# Side-chain replacements in a nanobody against an actinomycete pyridoxamine 5'-phosphate oxidase domain protein

The surface covered by the nanobody combined a hydrophobic strand-and-loop patch, a neighbouring leucine-rich helix and a polar rim dominated by arginines. It belonged to a pyridoxamine 5'-phosphate oxidase N-terminal domain-containing protein from Actinomycetes. All structures and binding effects described here were computed rather than measured.

Target sequence: METLDRLSAEKYILLTTFRRDGRAVPTPVWSVRDGDGLAVWTAADSGKVKRIRNNGTVTVAPCDVRGRPQGASVPAHATLYDQAGSLRIRGLLKHKYRLLGRLTLLGSRLRRGAGGTVGIRITLNEGRT

Starting nanobody (VHH): QVQLVETGGGLVQPGGSLRLSCAASGFTFEDYFMGWARQVPGKGLEWVSRISDAGSTLYQDSVKGRFTISRDNAKSTVYLQMNSLKPEDTAVYYCAKLADFGPSLLALWGQGTQVTVSS

Modelled complex:
């Protein structure tokens, strides 16, 4: 079973981005399969987006809702979708999490802020197992 | 273990000000969104404001211009400065640790602090 297939089936993945000084910043996210990669939809004003703009080298791992790792970290590369891609990814995520019977777990939805939301494309590094 | 402790609530007259504080522990504070929500009597829980881990802020329309969220990462503390308070702001205010999963934020809540705006 390919690593992408296993990660695509996860309810949550731990997306680890890196600060300029190399410190790892792990965050749990919802994800969905997009072709030969994964996609995440997130707040455009988040630190993870800022870090990806600076350095697209990331890792992903399965995790629980609190972000505790439940499997090995997999190296990957992250880039940002354009506006049209981000809207498409939003739709895919809504579909996946509706079909799994999951909705927002703990809070009221916040208004979208300045900058809105953006999709992150994650491509697993080839040659890693 | 994650702990969030709100302080600074109290009784204030309309037009007054209060500053709420939330001391956080048990996690790497600077890496998380933080926020405030309130439980208004007779209504459900509603979001008030949030601040991203990059420092960007967002406010509910009814408090915009009157409330200011801020954070001090060195003290692991998030604040809510509330000015020009109205009776409608009467509520229990909760601090939240927020995880940005995508379309929505997943929140873990504190114990709350009462704010009462009354003549």
């Amino acid at each position: 079973m390919e690593t992408l297939d296993r990660l695509s089936a996860e309810k949550y993945i731990l997306l680890t981005t890196f600060r300029r000084d190399g410190r790892a910043v792990p965050t749990p996210v919802w994800s969905v399969r997009d072709g030969d990669g994964l996609a995440v939809w997130t707040a455009a004003d988040s630190g993870k987006v800022k870090r990806i703009r600076n350095n697209g080298t990331v890792t992903v791992a399965p995790c629980d809702v609190r972000g505790r790792p439940q499997g090995a970290s997999v190296p990957a590369h992250a880039t940002l979708y354009d506006q049209a891609g981000s809207l498409r990814i939003r739709g895919l995520l809504k579909h996946k999490y509706r079909l799994l019977g999951r909705l927002t777990l703990l809070g009221s939805r916040l208004r979208r802020g300045a900058g809105g939301t953006v999709g992150i494309r994650i491509t697993l590094n080839e040659g890693r197992t | 273990q994650v702990q969030l402790v709100e302080t600074g609530g109290g009784l204030v007259q309309p037009g007054g000000s209060l500053r709420l504080s939330c001391a956080a522990s048990g996690f790497t504070f600077e890496d998380y969104f933080m926020g405030w929500a309130r439980q208004v009597p007779g209504k459900g829980l509603e979001w008030v404001s949030r601040i991203s881990d990059a420092g960007s802020t967002l406010y509910q329309d009814s408090v915009k211009g009157r409330f200011t969220i801020s954070r001090d990462n060195a003290k692991s503390t998030v604040y809510l400065q509330m000015n020009s308070l109205k009776p409608e702001d009467t509520a229990v205010y909760y601090c939240a640790k927020l995880a940005d999963f995508g379309p929505s934020l997943l929140a873990l809540w504190g114990q709350g602090t009462q704010v009462t705006v009354s003549s």

Residues were numbered sequentially along each chain, without an antibody numbering scheme. Each trial modified the working design, the best found up to that point, and replacements were kept only if predicted binding improved.

## Trial 1: Phe33→Glu

In the Phe33→Glu variant, predicted recognition of the target was poorer than in the working design. Phe33 in CDR1 had rested against target Ala43 and Ser46, whereas glutamate found no lasting partner, and binder Ser56 lost its hydrogen bond to target Asp45. Removing the ring and placing an acid near that aspartate may both have been costly.

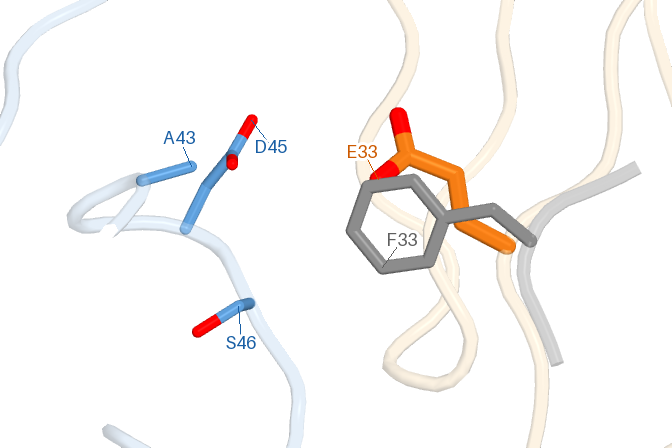
Phe33→Glu near target Ala43, Asp45 and Ser46, with the old side chain gray, the new one orange and target residues blue. Dashes in these pictures mark polar contacts in a single prediction; some don't hold up in repeat predictions, and the text doesn't count them.

## Trial 2: Glu30→Tyr

The computed affinity of the Glu30→Tyr variant came out behind that of the working design. Glu30 in CDR1 had formed salt bridges with target Arg19 and Arg23. Tyrosine lay against Arg23 and hydrogen-bonded to it, but a neutral ring apparently suited this basic rim less than a carboxylate did.

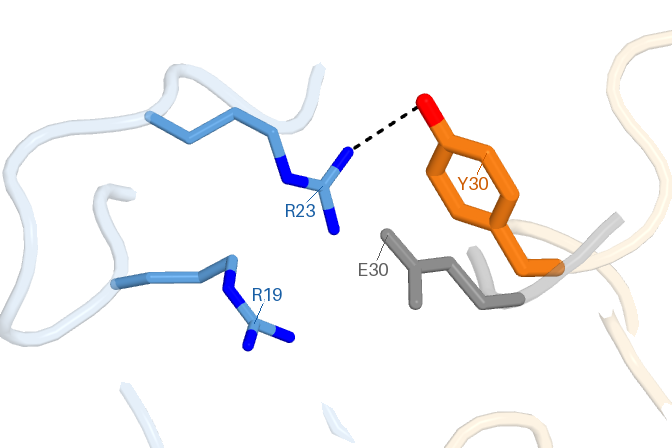
Glu30→Tyr beside target Arg19 and Arg23.

## Trial 3: Phe101→Met + Leu106→Ile

The Phe101→Met + Leu106→Ile variant's predicted affinity sank below that of the working design. In CDR3, Phe101 had nestled among target Tyr12, Pro28, Trp30 and Val65, with a backbone hydrogen bond to Trp30. The pose shifted, and methionine met target Thr42, Ala43 and Thr117 instead. Binder Ile106 lost the leucine's contacts with target Leu105 and Leu106. Neither replacement could be blamed individually.

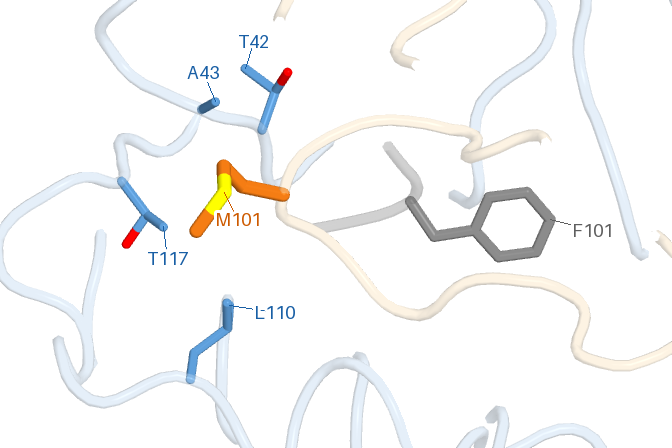
Phe101→Met near target Thr42, Ala43 and Thr117, with the old binder overlaid on the new pose.

## Trial 4: Asp100→Thr + Phe101→Leu

The Asp100→Thr + Phe101→Leu variant was predicted to bind the target worse. Binder Asp100 had formed a salt bridge with target Lys48 and hydrogen bonds with Thr42 and the Ala43 backbone, while threonine offered only a hydrogen bond to Lys48. Binder Leu101 stayed on the hydrophobic patch, exchanging target Val65 for Val29. The diminished polar network was a plausible cause, although the replacements were not separated.

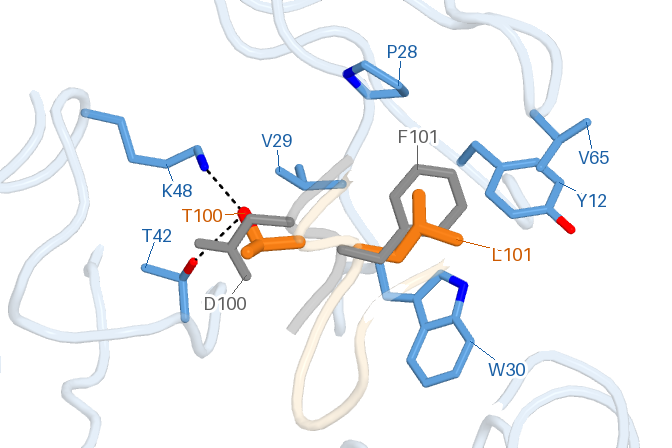
Asp100→Thr + Phe101→Leu among target Tyr12, Pro28, Val29, Trp30, Thr42, Lys48 and Val65.

## Trial 5: Leu106→Trp

Carrying Leu106→Trp, the binder was expected to bind about as before. The CDR3 leucine had touched target Leu105 and Leu106, but tryptophan made no persistent contact. A backbone hydrogen bond between binder Phe101 and target Trp30 gave way to one between binder Gly102 and target Trp41. The leucine's contacts thus seemed dispensable or compensated.

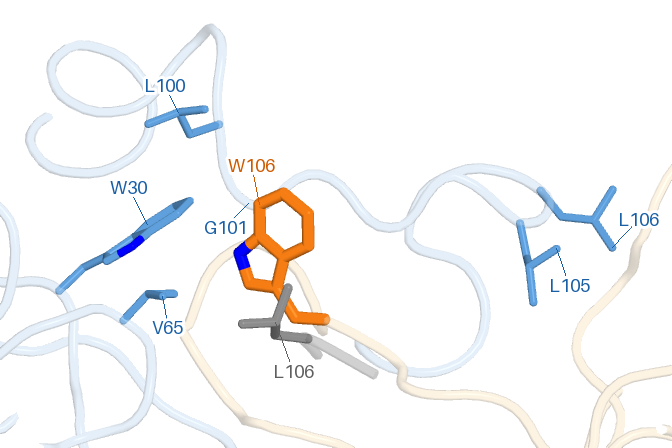
Leu106→Trp near target Trp30, Val65, Leu105 and Leu106.

## Trial 6: Phe33→Tyr

In the Phe33→Tyr variant, predicted recognition was far poorer than in the working design. The complex could not be modelled reliably, so no new contacts could explain the result. Possibly the site of the CDR1 ring, against target Ala43 and Ser46, had no room for a hydroxyl.

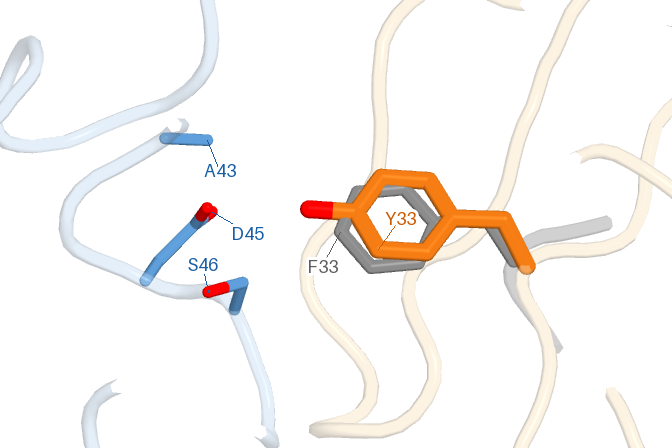
Phe33→Tyr with target Ala43, Asp45 and Ser46.

## Trial 7: Asp31→Thr

The computed affinity of the Asp31→Thr variant came out roughly even with that of the working design. Asp31 in CDR1 had paired with target Arg23 and leaned on Val25, which threonine merely grazed. The pose shifted, and binder Glu30 also lost its salt bridges. The contacts did not explain why these losses were tolerated.

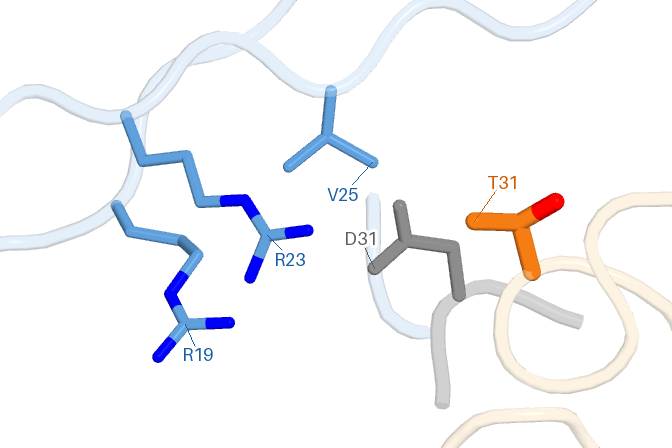
Asp31→Thr beside target Arg19, Arg23 and Val25.

## Trial 8: Phe101→Trp

The Phe101→Trp variant's modelled affinity fell below that of the working design. In a shifted pose, the CDR3 indole lay against target Ala43 and Arg111, away from the phenylalanine's site around Pro28 and Trp30. Binder Asp100 also lost its hydrogen bond to the target Ala43 backbone. The larger ring was probably too bulky for the original site.

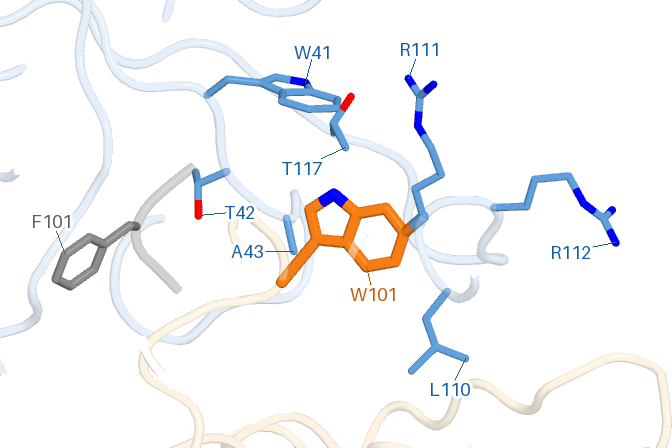
Phe101→Trp near target Trp41, Ala43 and Arg111, with the old binder overlaid on the new pose.

## Trial 9: Ala99→Phe

The Ala99→Phe variant was predicted to bind the target better and became the working design. Ala99 in CDR3 had made no stable contact, whereas phenylalanine reached target Pro28 and Arg66, both residues of types that sit well against aromatic rings. Backbone hydrogen bonding again moved from target Trp30 to Trp41. Because that exchange had brought no net gain with Leu106→Trp, the added ring contacts were the likelier cause.

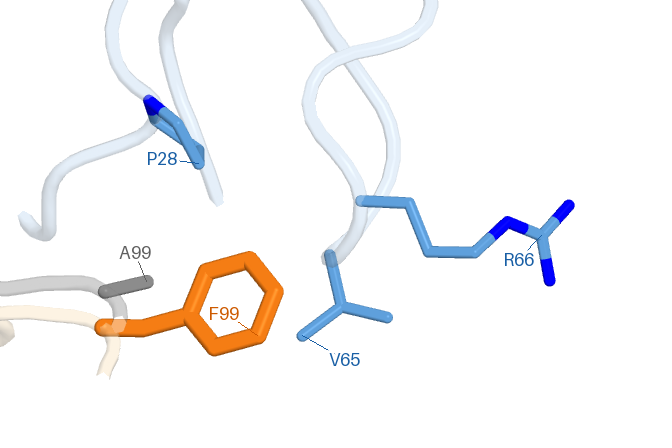
Ala99→Phe beside target Pro28, Val65 and Arg66.

## Trial 10: Gly102→Ile

With Gly102→Ile, the binder was expected to engage the target less readily. The backbone of this CDR3 glycine had hydrogen-bonded to target Trp41 and Arg111. Isoleucine held neither partner, the pose shifted, and binder Ser52 parted from target Asp45. A branched side chain probably hindered the close approach or backbone shape that glycine allowed.

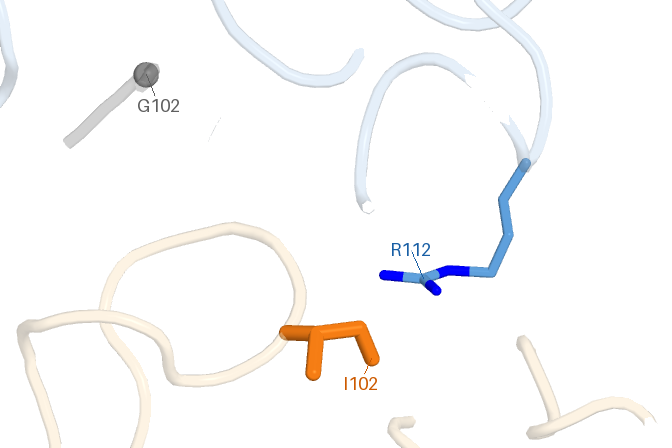
Gly102→Ile near target Arg112, with the old binder overlaid on the new pose.

## Trial 11: Phe101→Asp + Ser104→Leu

Set against the working design, the Phe101→Asp + Ser104→Leu variant came out behind in computed affinity. In an altered pose, binder Asp101 lay off the hydrophobic patch and only brushed target Thr42, Ala43 and Arg112. Binder Leu104 met target Leu105, whereas serine had touched Trp30. The CDR3 backbone bond to target Trp41 was also lost.

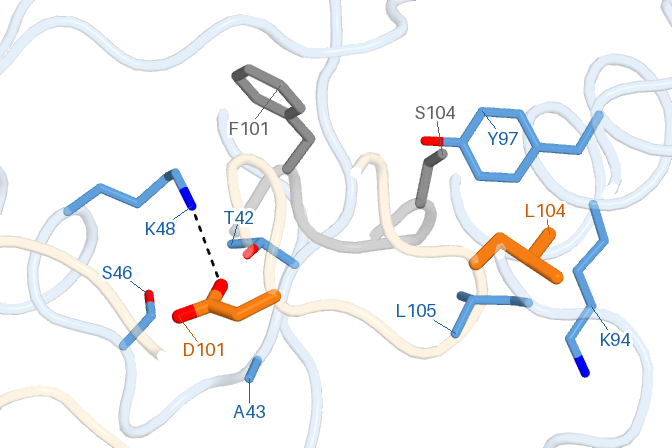
Phe101→Asp + Ser104→Leu near target Thr42, Ala43, Tyr97 and Leu105, with the old binder overlaid on the new pose.

## Trial 12: Phe101→Asp

The Phe101→Asp variant's predicted affinity sank far below that of the working design. The pose moved, and the ring's contacts with target Tyr12, Pro28, Val29, Trp30 and Val65 gave way to glancing ones with Ala43 and Arg111. A carboxylate was presumably too costly to bury on that nonpolar patch. The milder loss in the preceding trial suggested that binder Leu104 had partly compensated.

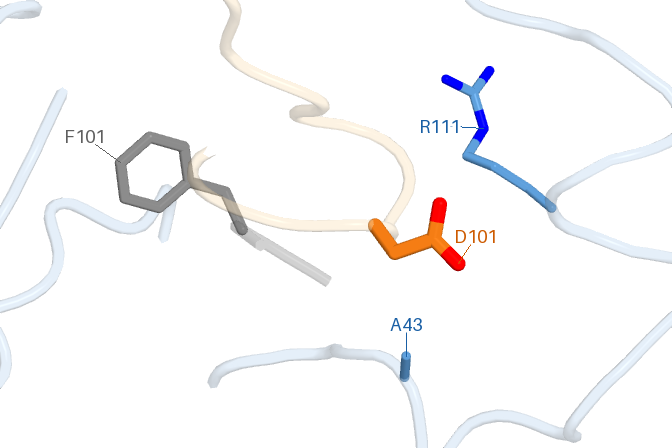
Phe101→Asp near target Ala43 and Arg111, with the old binder overlaid on the new pose.

## Trial 13: Ser56→Gly

The Ser56→Gly variant was predicted to bind the target better, and Gly56 joined Phe99 in the working design. Ser56 in CDR2 had touched and hydrogen-bonded to target Asp45, which glycine scarcely reached. The contacts did not account for the gain, though glycine may have eased the turn of the loop.

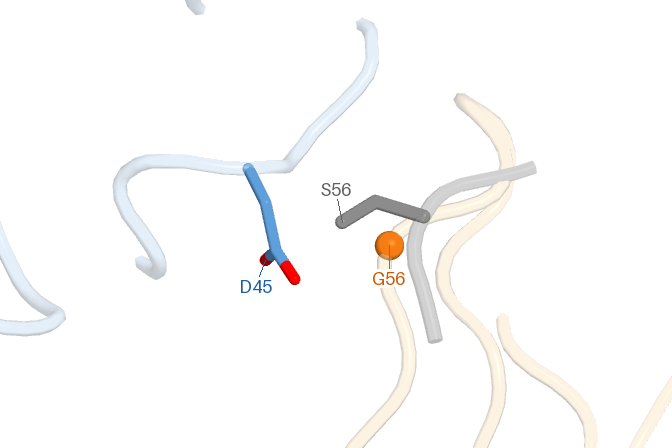
Ser56→Gly beside target Asp45.

## Trial 14: Gly102→Phe

Bearing Gly102→Phe, the binder was expected to bind less readily. The new ring lay against target Trp41, but the backbone hydrogen bond to that residue disappeared. As the pose shifted, binder Phe101 lost target Tyr12, Pro28 and Val29. As with isoleucine, bulk at this position seemed to unseat CDR3.

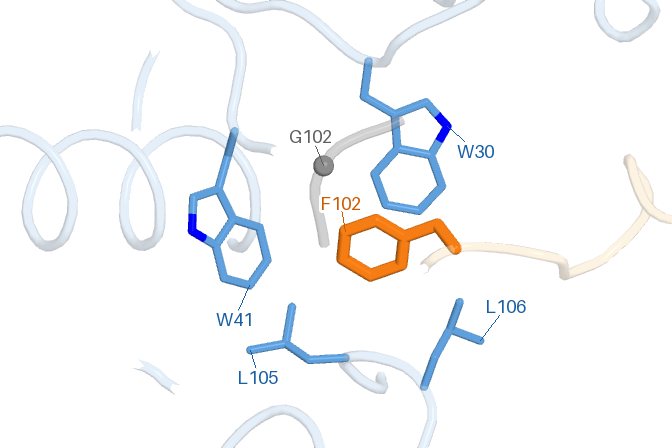
Gly102→Phe among target Trp30, Trp41, Leu105 and Leu106, with the old binder overlaid on the new pose.

## Trial 15: Phe101→Asp

In the Phe101→Asp variant, now made alongside Gly56, predicted recognition was again far poorer than in the working design. This time the shifted pose gave the aspartate a hydrogen bond to target Thr42 and a salt bridge with Lys48. These apparently could not make up for the vacated hydrophobic patch and the lost bond between binder Gly102 and target Trp41.

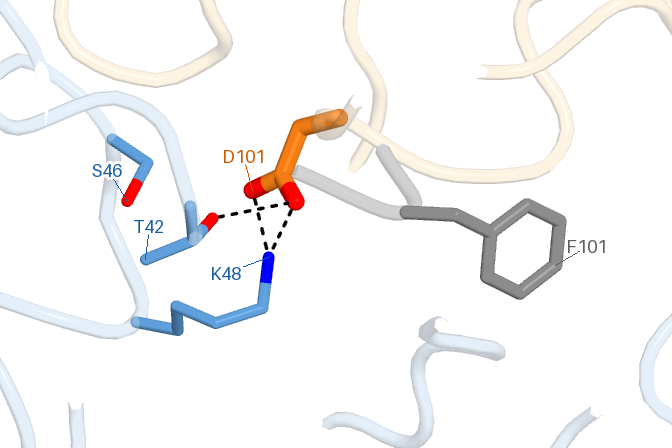
Phe101→Asp near target Thr42, Ser46 and Lys48, with the old binder overlaid on the new pose.

## Trial 16: Ser104→Ile + Leu106→Pro

The computed affinity of the Ser104→Ile + Leu106→Pro variant came out ahead, and both CDR3 replacements entered the working design. Serine had contacted target Trp30 and Thr104, whereas isoleucine lay against Arg111. The leucine had by then only skimmed target Val65, and proline made no lasting contact. Binder Asp100 also settled against target Thr42. Nonpolar contact with the arginine's aliphatic stem or stiffening of the loop by proline could have helped, but neither replacement was tested alone.

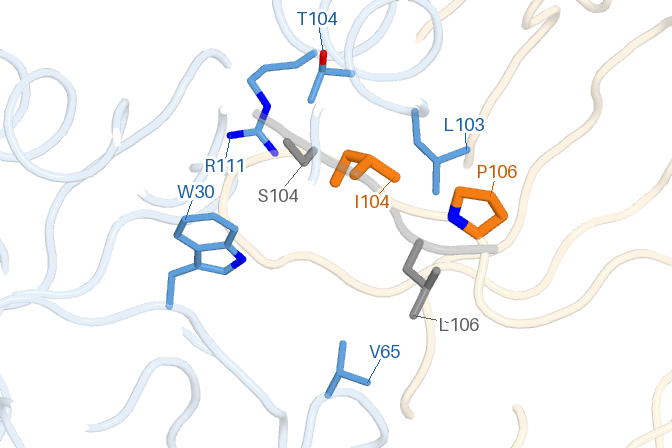
Ser104→Ile + Leu106→Pro near target Trp30, Val65, Leu103, Thr104 and Arg111.

## Trial 17: Phe101→Ile

The Phe101→Ile variant's predicted affinity stayed about level with that of the working design, so phenylalanine was retained. Isoleucine preserved the contacts with target Pro28, Val29 and Trp30, missed Val65 and formed a backbone hydrogen bond with Trp30. In this background, a suitably sized hydrophobic group seemed sufficient without being aromatic.

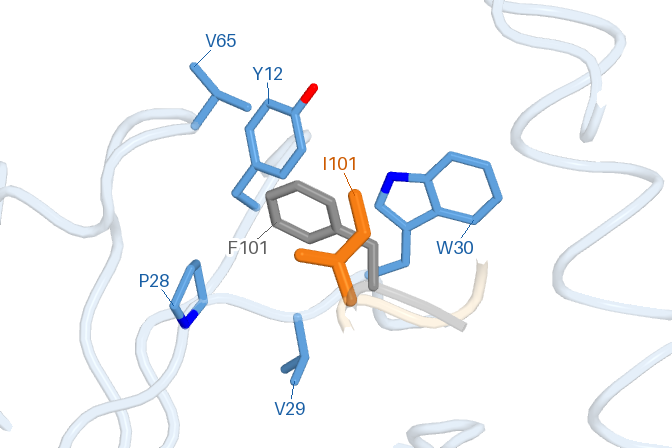
Phe101→Ile among target Tyr12, Pro28, Val29, Trp30 and Val65.

## Final design: Ser56→Gly + Ala99→Phe + Ser104→Ile + Leu106→Pro

The best design overall carried these four replacements. It was predicted to bind far better than the starting nanobody, and its interface was modelled with confidence.

Final sequence: QVQLVETGGGLVQPGGSLRLSCAASGFTFEDYFMGWARQVPGKGLEWVSRISDAGGTLYQDSVKGRFTISRDNAKSTVYLQMNSLKPEDTAVYYCAKLFDFGPILPALWGQGTQVTVSS

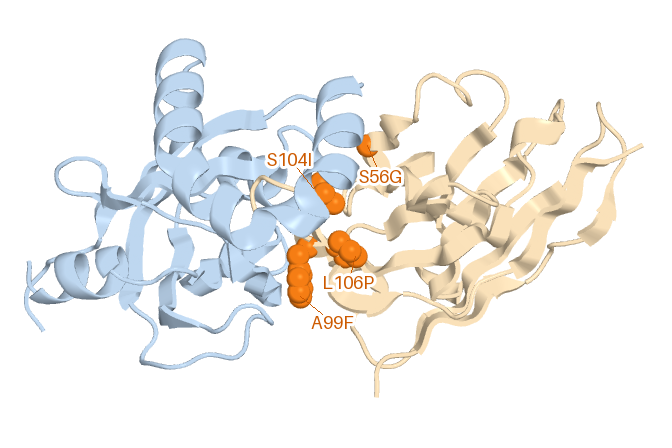
The whole final complex, with the target pale blue, the binder pale orange and the side chains that differ from the start shown as orange spheres.

## What the predictions favored against this target

CDR3 carried the centre of the interface. The predictions favored phenylalanine over alanine at binder position 99, against target Pro28 and Arg66, and phenylalanine or isoleucine at 101, on target Pro28, Val29 and Trp30. Between them, binder Asp100 supplied an acid for target Lys48 and Arg111, while binder Gly102 paired its backbone with that of target Trp41. Isoleucine at binder position 104 and proline at 106 were favored as a pair.

Around this centre, the preferred binder residues were an acid at 30 facing target Arg19 and Arg23, phenylalanine at 33 against target Ala43 and Ser46, and glycine at 56. Binder Arg50 and Asp53 formed salt bridges with target Asp45 and Arg51, respectively, and binder Leu45, Trp47 and Leu58 covered the target helix around Leu106 and Leu110, although none of these was varied.

The predictions weighed most heavily against aspartate at binder position 101 and tyrosine at 33. They also disfavored tryptophan at 101, glutamate at 33, tyrosine at 30 and bulky side chains at 102. New contacts generally failed to compensate when they came at the price of displacing CDR3 from the target's hydrophobic patch.